The target is an ester cyclase from Actinomycetes, or possibly one domain of it.

Target sequence: MDTEANKRTVRRVFEEAFTQGDLDVVDACLAPEAVDRHPFADDEPDFRAHLKGNIRMLRAALPDLAASVEDLVAEGDRVAARVHLTGTHTGAPLFGIAPTGSRVAVEQFHIVQCDEGARGVRHWAYVGVDQLAAQVAVTAAI

The starting design is a 71-residue minibinder: MSEEDRKRLKEIMILLMFMFYYFKNNDDDDDDDDKKQILRLFIKLLKFIAKSPKMAEYAEKVVEFIKLRYF

Predicted complex (target, then binder):
Amino acid sequence: MDTEANKRTVRRVFEEAFTQGDLDVVDACLAPEAVDRHPFADDEPDFRAHLKGNIRMLRAALPDLAASVEDLVAEGDRVAARVHLTGTHTGAPLFGIAPTGSRVAVEQFHIVQCDEGARGVRHWAYVGVDQLAAQVAVTAAI
Amino acid sequence: MSEEDRKRLKEIMILLMFMFYYFKNNDDDDDDDDKKQILRLFIKLLKFIAKSPKMAEYAEKVVEFIKLRYF
Repeated sequence: MDTEANKRTVRRVFEEAFTQGDLDVVDACLAPEAVDRHPFADDEPDFRAHLKGNIRMLRAALPDLAASVEDLVAEGDRVAARVHLTGTHTGAPLFGIAPTGSRVAVEQFHIVQCDEGARGVRHWAYVGVDQLAAQVAVTAAI
Repeated sequence: MSEEDRKRLKEIMILLMFMFYYFKNNDDDDDDDDKKQILRLFIKLLKFIAKSPKMAEYAEKVVEFIKLRYF
């Protein structure tokens, strides 16, 4: 296994797919069998399609979306990342809320398990959906 | 406490919540060696967050809690 290749894979998803909108990177960096694991819901069995959909949604709402990898560490076949996600709500509605120019900034934690080809096969995260929704909703109030 | 310290404590709390979610979802799936590998990942992230001497003291208490809870 190659921990530096695994780290590069994870960094590419945030910097190229999230920040630059290059969704082909999702297919290059995640295995077709990749699964998103959830603590309180069923797993997402088609993680590549799910992730591309989420990135499209976020970028439509936040045209200046940026996902900055702040810390990146590996042990064995797993990579852990601390990611700072930022944007300005000027695009499409998000969580049913029309854009108000709200600035959003959330901290996220991710773990990706990689295969021998340095492609992600399982993912766990704390992505701060409640915090993001609250930030958008606060400025939407009259 | 400083605003930077408050931000770091919030990040540590979020990391602990993430660790709880990870092990709740995977408690029966991982063997002891896998669990120790994952705990080392969480500890590495914690140390990166807790760079100041004051935060490093908090981080060491968090590490002891992790060891008691998951060992």

The site is mostly a face of beta strands, covered by the binder's first two helices. It includes the target's nonpolar Val73, Ala80, Phe109, Ile111, Trp124 and Tyr126, its charged Arg37, Asp71, Glu75, Arg78 and Arg82, and a loop bearing Pro39 and Phe40. All structures and binding outcomes here come from computer prediction, not measurement. Every mutation is made in the binder, on the running best, which is initially the starting design.

Q: Does E11Q+I43V damage predicted binding to the target?

A: It doesn't; predicted binding is stable. In helix 1, the binder's Glu11 forms a salt bridge with target Arg82 but sits near the like-charged target Glu107. Neutral Gln gives up both attraction and repulsion, which may cancel. Position 43 in helix 2 has no lasting target contact as Ile or Val. Neither mutation is kept.

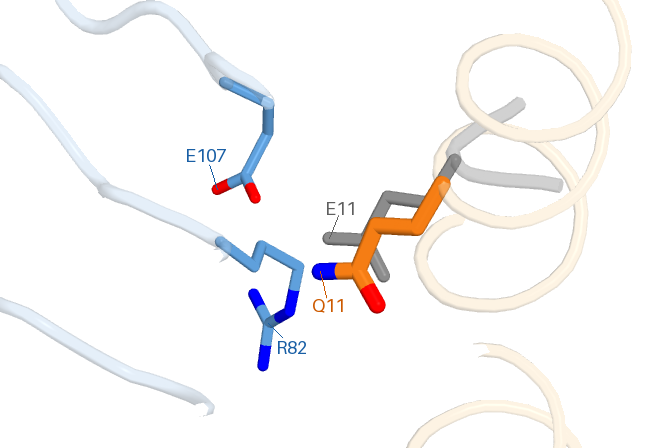
E11Q beside target Arg82 and Glu107, with the old side chain in gray, the new one in orange and target residues in blue. Here and below, any dashes link polar atoms that lie close in one sampled model; some don't hold up in repeat predictions, and the text doesn't count them.

Q: Is the Y21V mutant a poorer predicted binder than the running best?

A: No, an equivalent one. The binder's Tyr21, in helix 1, rests against target Pro39, Phe40 and Tyr126. The smaller Val reaches only Pro39, while binder Ile38 picks up a contact with target Ile111. The ring seems dispensable, but Tyr21 stays.

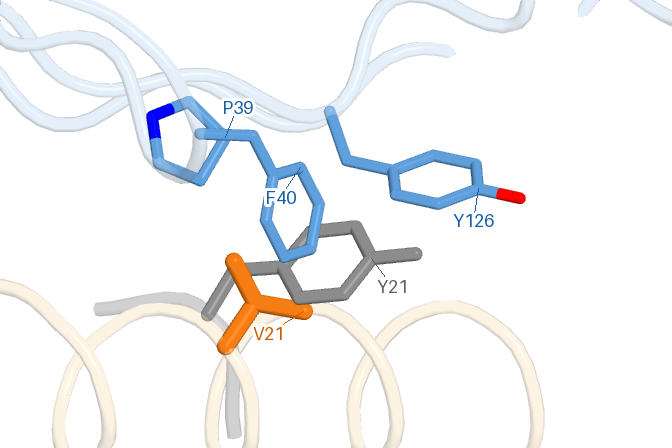
Y21V with target Pro39, Phe40 and Tyr126.

Q: Does E11L make the binder bind better in the model?

A: No, predicted binding stays about the same. Leu trades the salt bridge for nonpolar contact with target Arg82, and touches target Glu107 without repelling it. As with Gln, losing the charge seems to cost little overall. Glu11 remains.

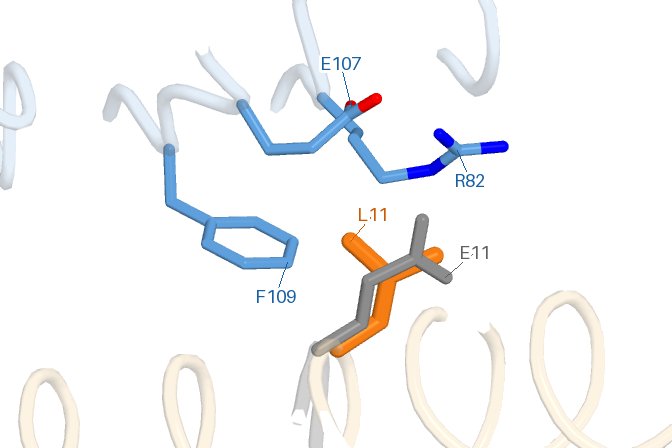
E11L with target Arg82, Glu107 and Phe109.

Q: Is Y22K expected to damage binding?

A: It isn't; computed binding holds steady. The binder's Tyr22, in helix 1, hydrogen-bonds to target Arg78 and leans on target Ile111 and Trp124. Lys keeps only the Trp124 contact, which its long aliphatic stem suits. The contacts don't explain why the losses are tolerated. Tyr22 is retained.

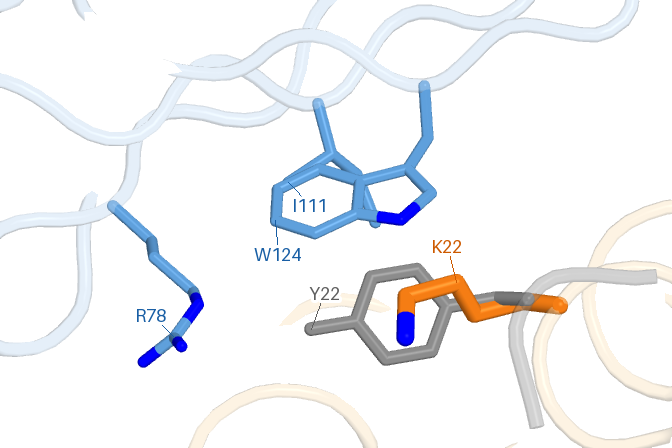
Y22K with target Arg78, Ile111 and Trp124.

Q: Is the I14Q+F48L mutant modelled as a poorer binder than the running best?

A: No, it is a better predicted binder. In helix 1, Gln14 keeps the old Ile's contacts with target Phe109 and Tyr126, and its amide adds a hydrogen bond to target Gln131. In helix 2, Leu48 touches target Asp71, as Phe did, but no longer target Val73. Binder Leu45 also loses touch with target Phe109. The new bond may help, but neither mutation is tested alone. Both enter the running best.

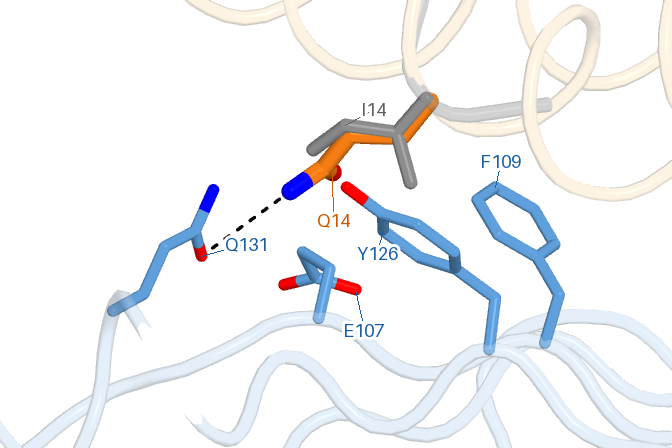
I14Q with target Phe109, Tyr126 and Gln131.

Q: Does R40T+L45E improve predicted binding?

A: No, the mutant is predicted to bind worse. Both positions are in helix 2. Thr40 still touches target Glu75 but cannot form Arg's salt bridge with it. Leu45 lies against target Val73 and Ala80; Glu leaves them, meets target Phe109 and brings a negative charge near target Asp71. Either the lost bridge or the ill-placed acid could be responsible. Both mutations are dropped.

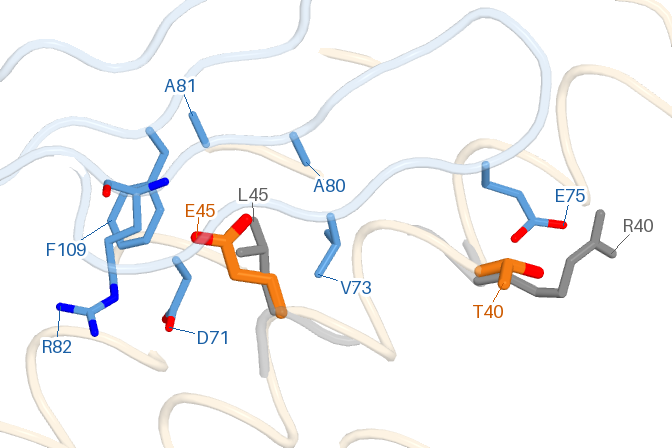
R40T+L45E with target Asp71, Val73, Glu75, Ala80 and Phe109.

Q: Does N25D harm binding in the prediction?

A: It doesn't; predicted binding is stable. The binder's Asn25, in helix 1, touches target Pro39 and makes a backbone hydrogen bond with target Arg37. Asp keeps the Pro39 contact, forms a salt bridge with Arg37 instead and hydrogen-bonds to target Trp124. It also sits near target Asp43, whose like charge may offset those gains. Asn25 stays.

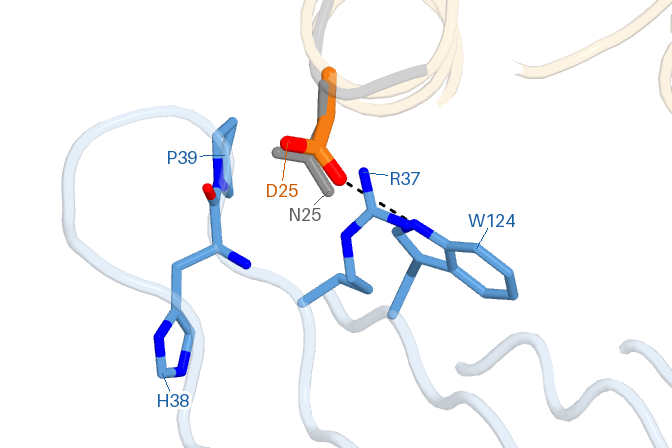
N25D with target Arg37, Pro39 and Trp124.

Q: Is the K44R mutant expected to be a poorer binder than the running best?

A: No, it is expected to be a better one. In helix 2, Lys and Arg both lie against target Val73 and hydrogen-bond to the backbone of target Ala74. Arg actually loses Lys's contact and salt bridge with target Glu75. Its guanidinium group might suit the backbone bond better, but the contacts alone don't explain the gain. Arg44 is carried forward.

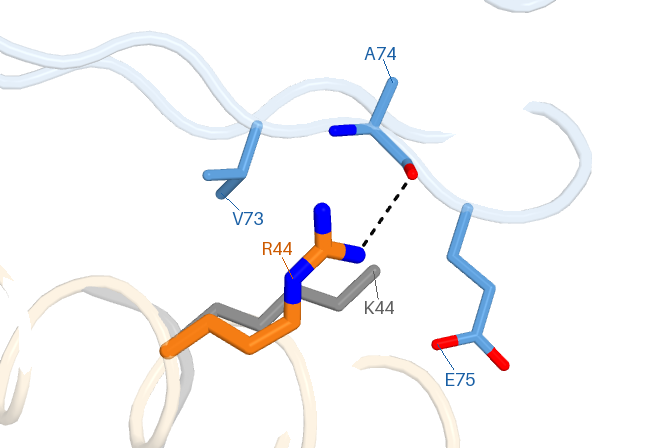
K44R with target Val73, Ala74 and Glu75.

Q: Does I38T make the modelled binding stronger?

A: No, modelled binding stays about the same. The binder's Ile38, in helix 2, rests against target Arg78, and Thr offers that residue a hydrogen bond instead. An arginine has a nonpolar stem and a polar tip, so either kind of partner may serve. Elsewhere, binder Lys24 loses contact with target Phe40. Ile38 is retained.

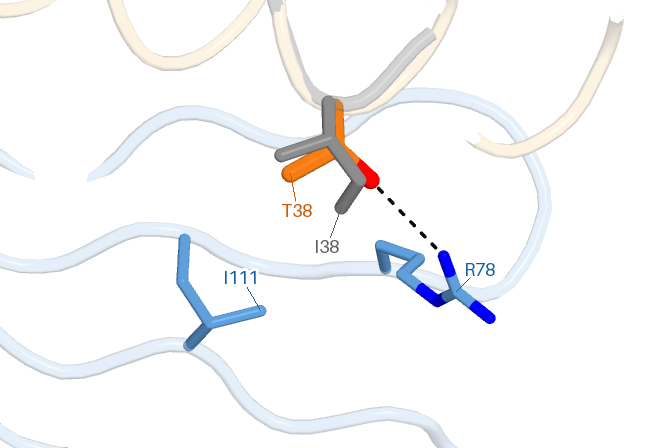
I38T with target Arg78 and Ile111.

Q: Does R44H damage predicted binding to the target?

A: It does; predicted binding suffers. His still touches target Val73 but lacks the hydrogen bond to the backbone of target Ala74, which both Lys and Arg make. The shorter side chain probably cannot reach. Binder Tyr22 and Arg40 gain contacts with target Ile111 and Glu75, respectively, without making up the loss. Arg44 stays.

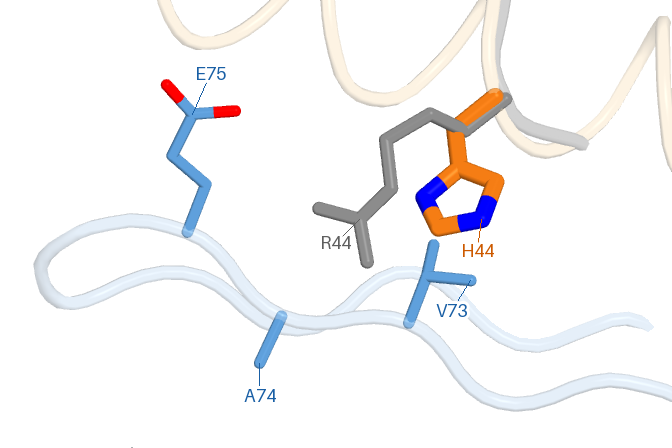
R44H with target Val73, Ala74 and Glu75.

Q: Is the N26V+I38F mutant a poorer computed binder than the running best?

A: Yes, far poorer in the prediction. The binder's Asn26, in helix 1, hydrogen-bonds to target Arg37 and Trp124, whereas Val has no polar group and makes no lasting contact. Phe38 meets target Ile111 in place of Arg78, and binder Tyr22 loses its hydrogen bond to target Arg78. Salt bridges appear from binder Asp34 to target Arg78 and from binder Arg44 to target Glu75, but do not compensate. Lost hydrogen bonds, the bulkier ring or both may be the cause. Neither mutation is kept.

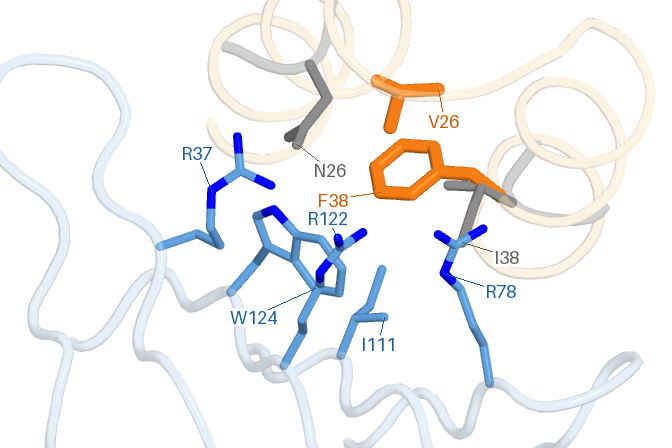
N26V+I38F with target Arg37, Arg78, Ile111 and Trp124.

Q: Is Q37I predicted to make the binder bind better?

A: Yes, predicted binding goes up. The binder's Gln37, in helix 2, touches target Glu75 and hydrogen-bonds to its backbone. Ile gives up that bond and nestles against both Glu75 and target Arg78, plausibly along their nonpolar stems. Salt bridges also form from binder Asp30 to target Arg122 and from binder Asp34 to target Arg78, so part of the benefit may be indirect. Ile37 joins the running best.

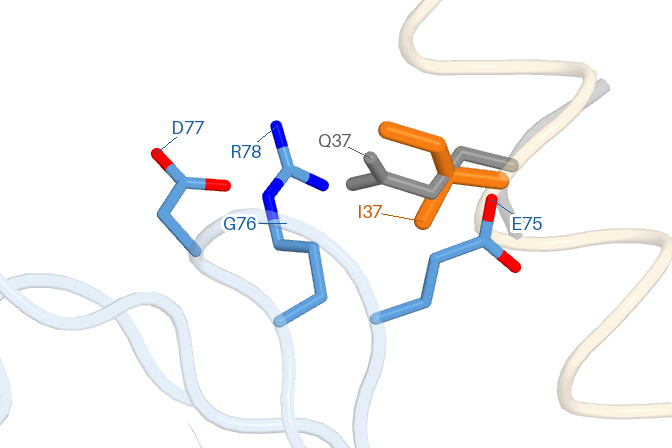
Q37I with target Glu75 and Arg78.

Q: Does L68K weaken binding in the model?

A: It doesn't; modelled binding is stable. Position 68 is in the binder's helix 3, and neither Leu nor Lys stays in touch with the target, which probably explains the indifference. Leu68 remains.

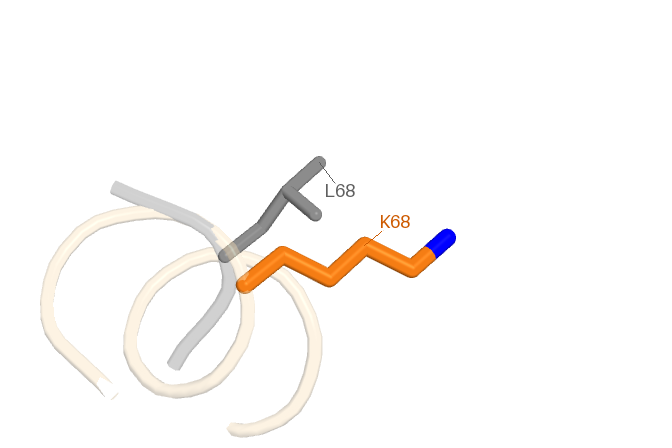
L68K, with no target residue near enough to be drawn.

Q: Is the L45Y mutant predicted to be a poorer binder than the running best?

A: Yes, a much poorer one by prediction. Leu45 fits against target Val73 and Ala80, but Tyr meets target Arg82 and Phe109 instead, and the whole binder shifts. Binder Glu11 loses its salt bridge with target Arg82, while binder Gln14 and Tyr21 find hydrogen bonds to target Tyr126 and the backbone of target His38, respectively. The ring is probably too large for Leu's place. Leu45 stays.

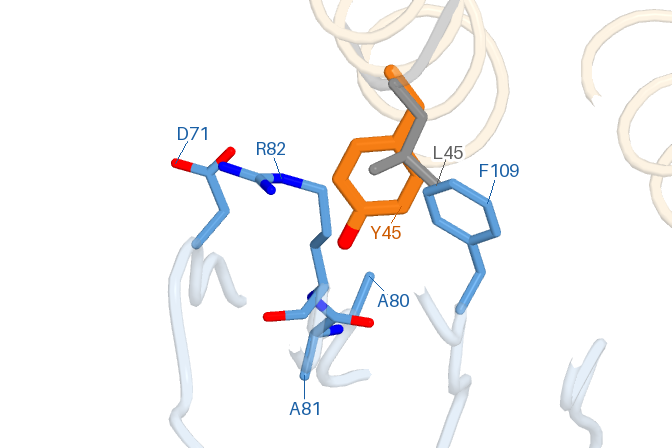
L45Y, with the old binder laid onto the new pose, beside target Ala80, Arg82 and Phe109.

Q: Does N25D improve predicted binding when made on the present running best?

A: No, predicted binding again stays about the same. Asp once more forms a salt bridge with target Arg37 and a hydrogen bond to target Trp124, at the price of nearing target Asp43. This time binder Asn26 also loses its hydrogen bond to target Arg37. Gains and losses appear to balance, and Asn25 is retained.

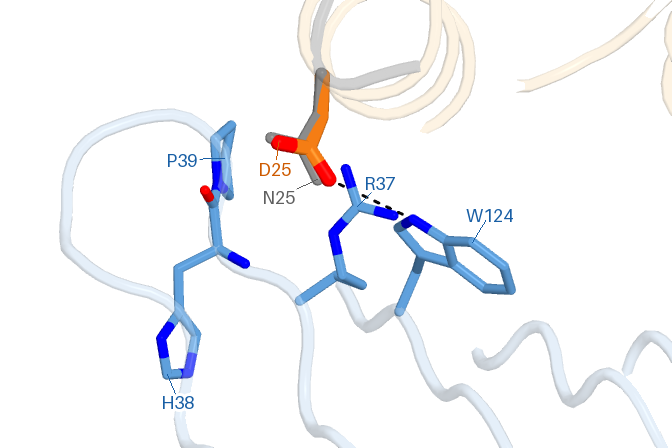
N25D with target Arg37, Pro39 and Trp124.

Q: Is R44L+L45R expected to damage binding?

A: It is; predicted binding suffers badly. The mutant cannot be placed reliably on the target, so its contacts are unknown. Leu44 has no side-chain donor for the backbone of target Ala74, and Arg45 puts a long, charged group where Leu met target Val73 and Ala80. Either could be at fault, and both are discarded.

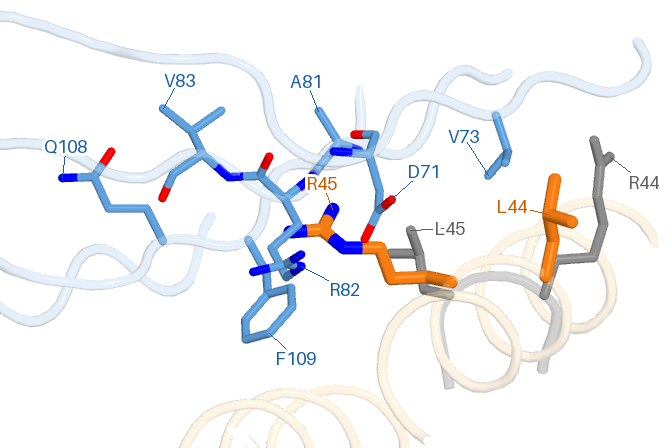
R44L+L45R laid onto the earlier design's pose, with target Asp71, Val73, Arg82 and Phe109.

Q: Is the Y22W+D34W mutant a poorer predicted binder than the running best?

A: Yes, far poorer in the model. Trp22 still touches target Trp124 but lacks Tyr's hydrogen bond to target Arg78. In helix 2, Trp34 lies against Arg78, giving up Asp's salt bridge along with its repulsion from target Asp77. Binder Asn26 loses its hydrogen bonds to target Arg37 and Trp124, and binder Asp29 its salt bridge with target Arg37. Lys22 was tolerated without the Arg78 bond, so added bulk disturbing this polar network is a likelier cause, though the two mutations cannot be separated. Neither is kept.

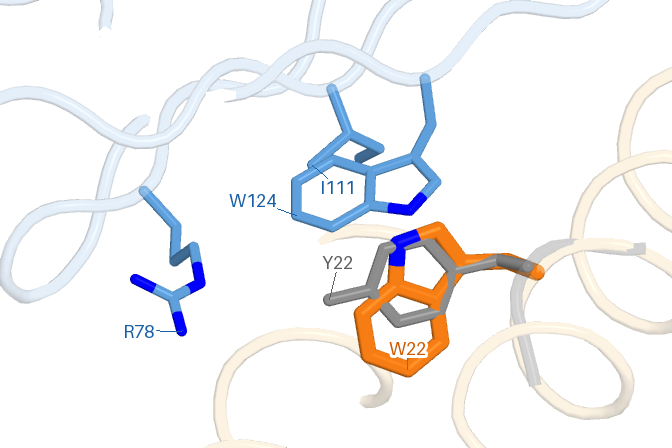
Y22W with target Arg78, Ile111 and Trp124.

The best design overall carries I14Q+Q37I+K44R+F48L. It is predicted to bind far better than the start, with a confidently modelled interface, although the hydrogen bond from binder Gln14 to target Gln131 does not persist in it.

Final sequence: MSEEDRKRLKEIMQLLMFMFYYFKNNDDDDDDDDKKIILRLFIRLLKLIAKSPKMAEYAEKVVEFIKLRYF

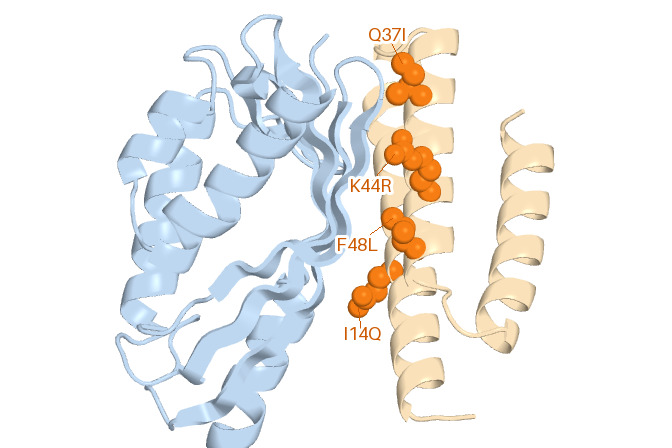
The final complex, with the target in pale blue, the binder in pale orange and the side chains that differ from the start as orange spheres.

For this target, the predictions favor a nonpolar center with well-placed polar groups around it. The binder's Phe18 spreads over target Phe109, Ile111, Trp124 and Tyr126, and its Leu41 covers the stretch around target Val73 and Ala80, though neither is tested by mutation. Binder position 45 favors a medium-sized aliphatic side chain such as Leu. Position 44 favors a long hydrogen-bond donor, Arg above Lys or His, reaching the backbone of target Ala74. Position 37 favors nonpolar Ile against target Glu75 and Arg78, and Gln14 and Leu48 are favored as a pair.

The predictions also suggest keeping binder Asn26 and the acidic Asp29, Asp30 and Asp34, which engage target Arg37, Arg78, Arg122 and Trp124. Binder positions 11, 21, 25, 43 and 68 tolerate the changes tried, as do Lys at 22 and Thr at 38. The clearest things to avoid are Tyr at 45 and His at 44. On the evidence of paired mutations only, the predictions also disfavor a charge at 45 and bulkier rings at 22, 34 and 38.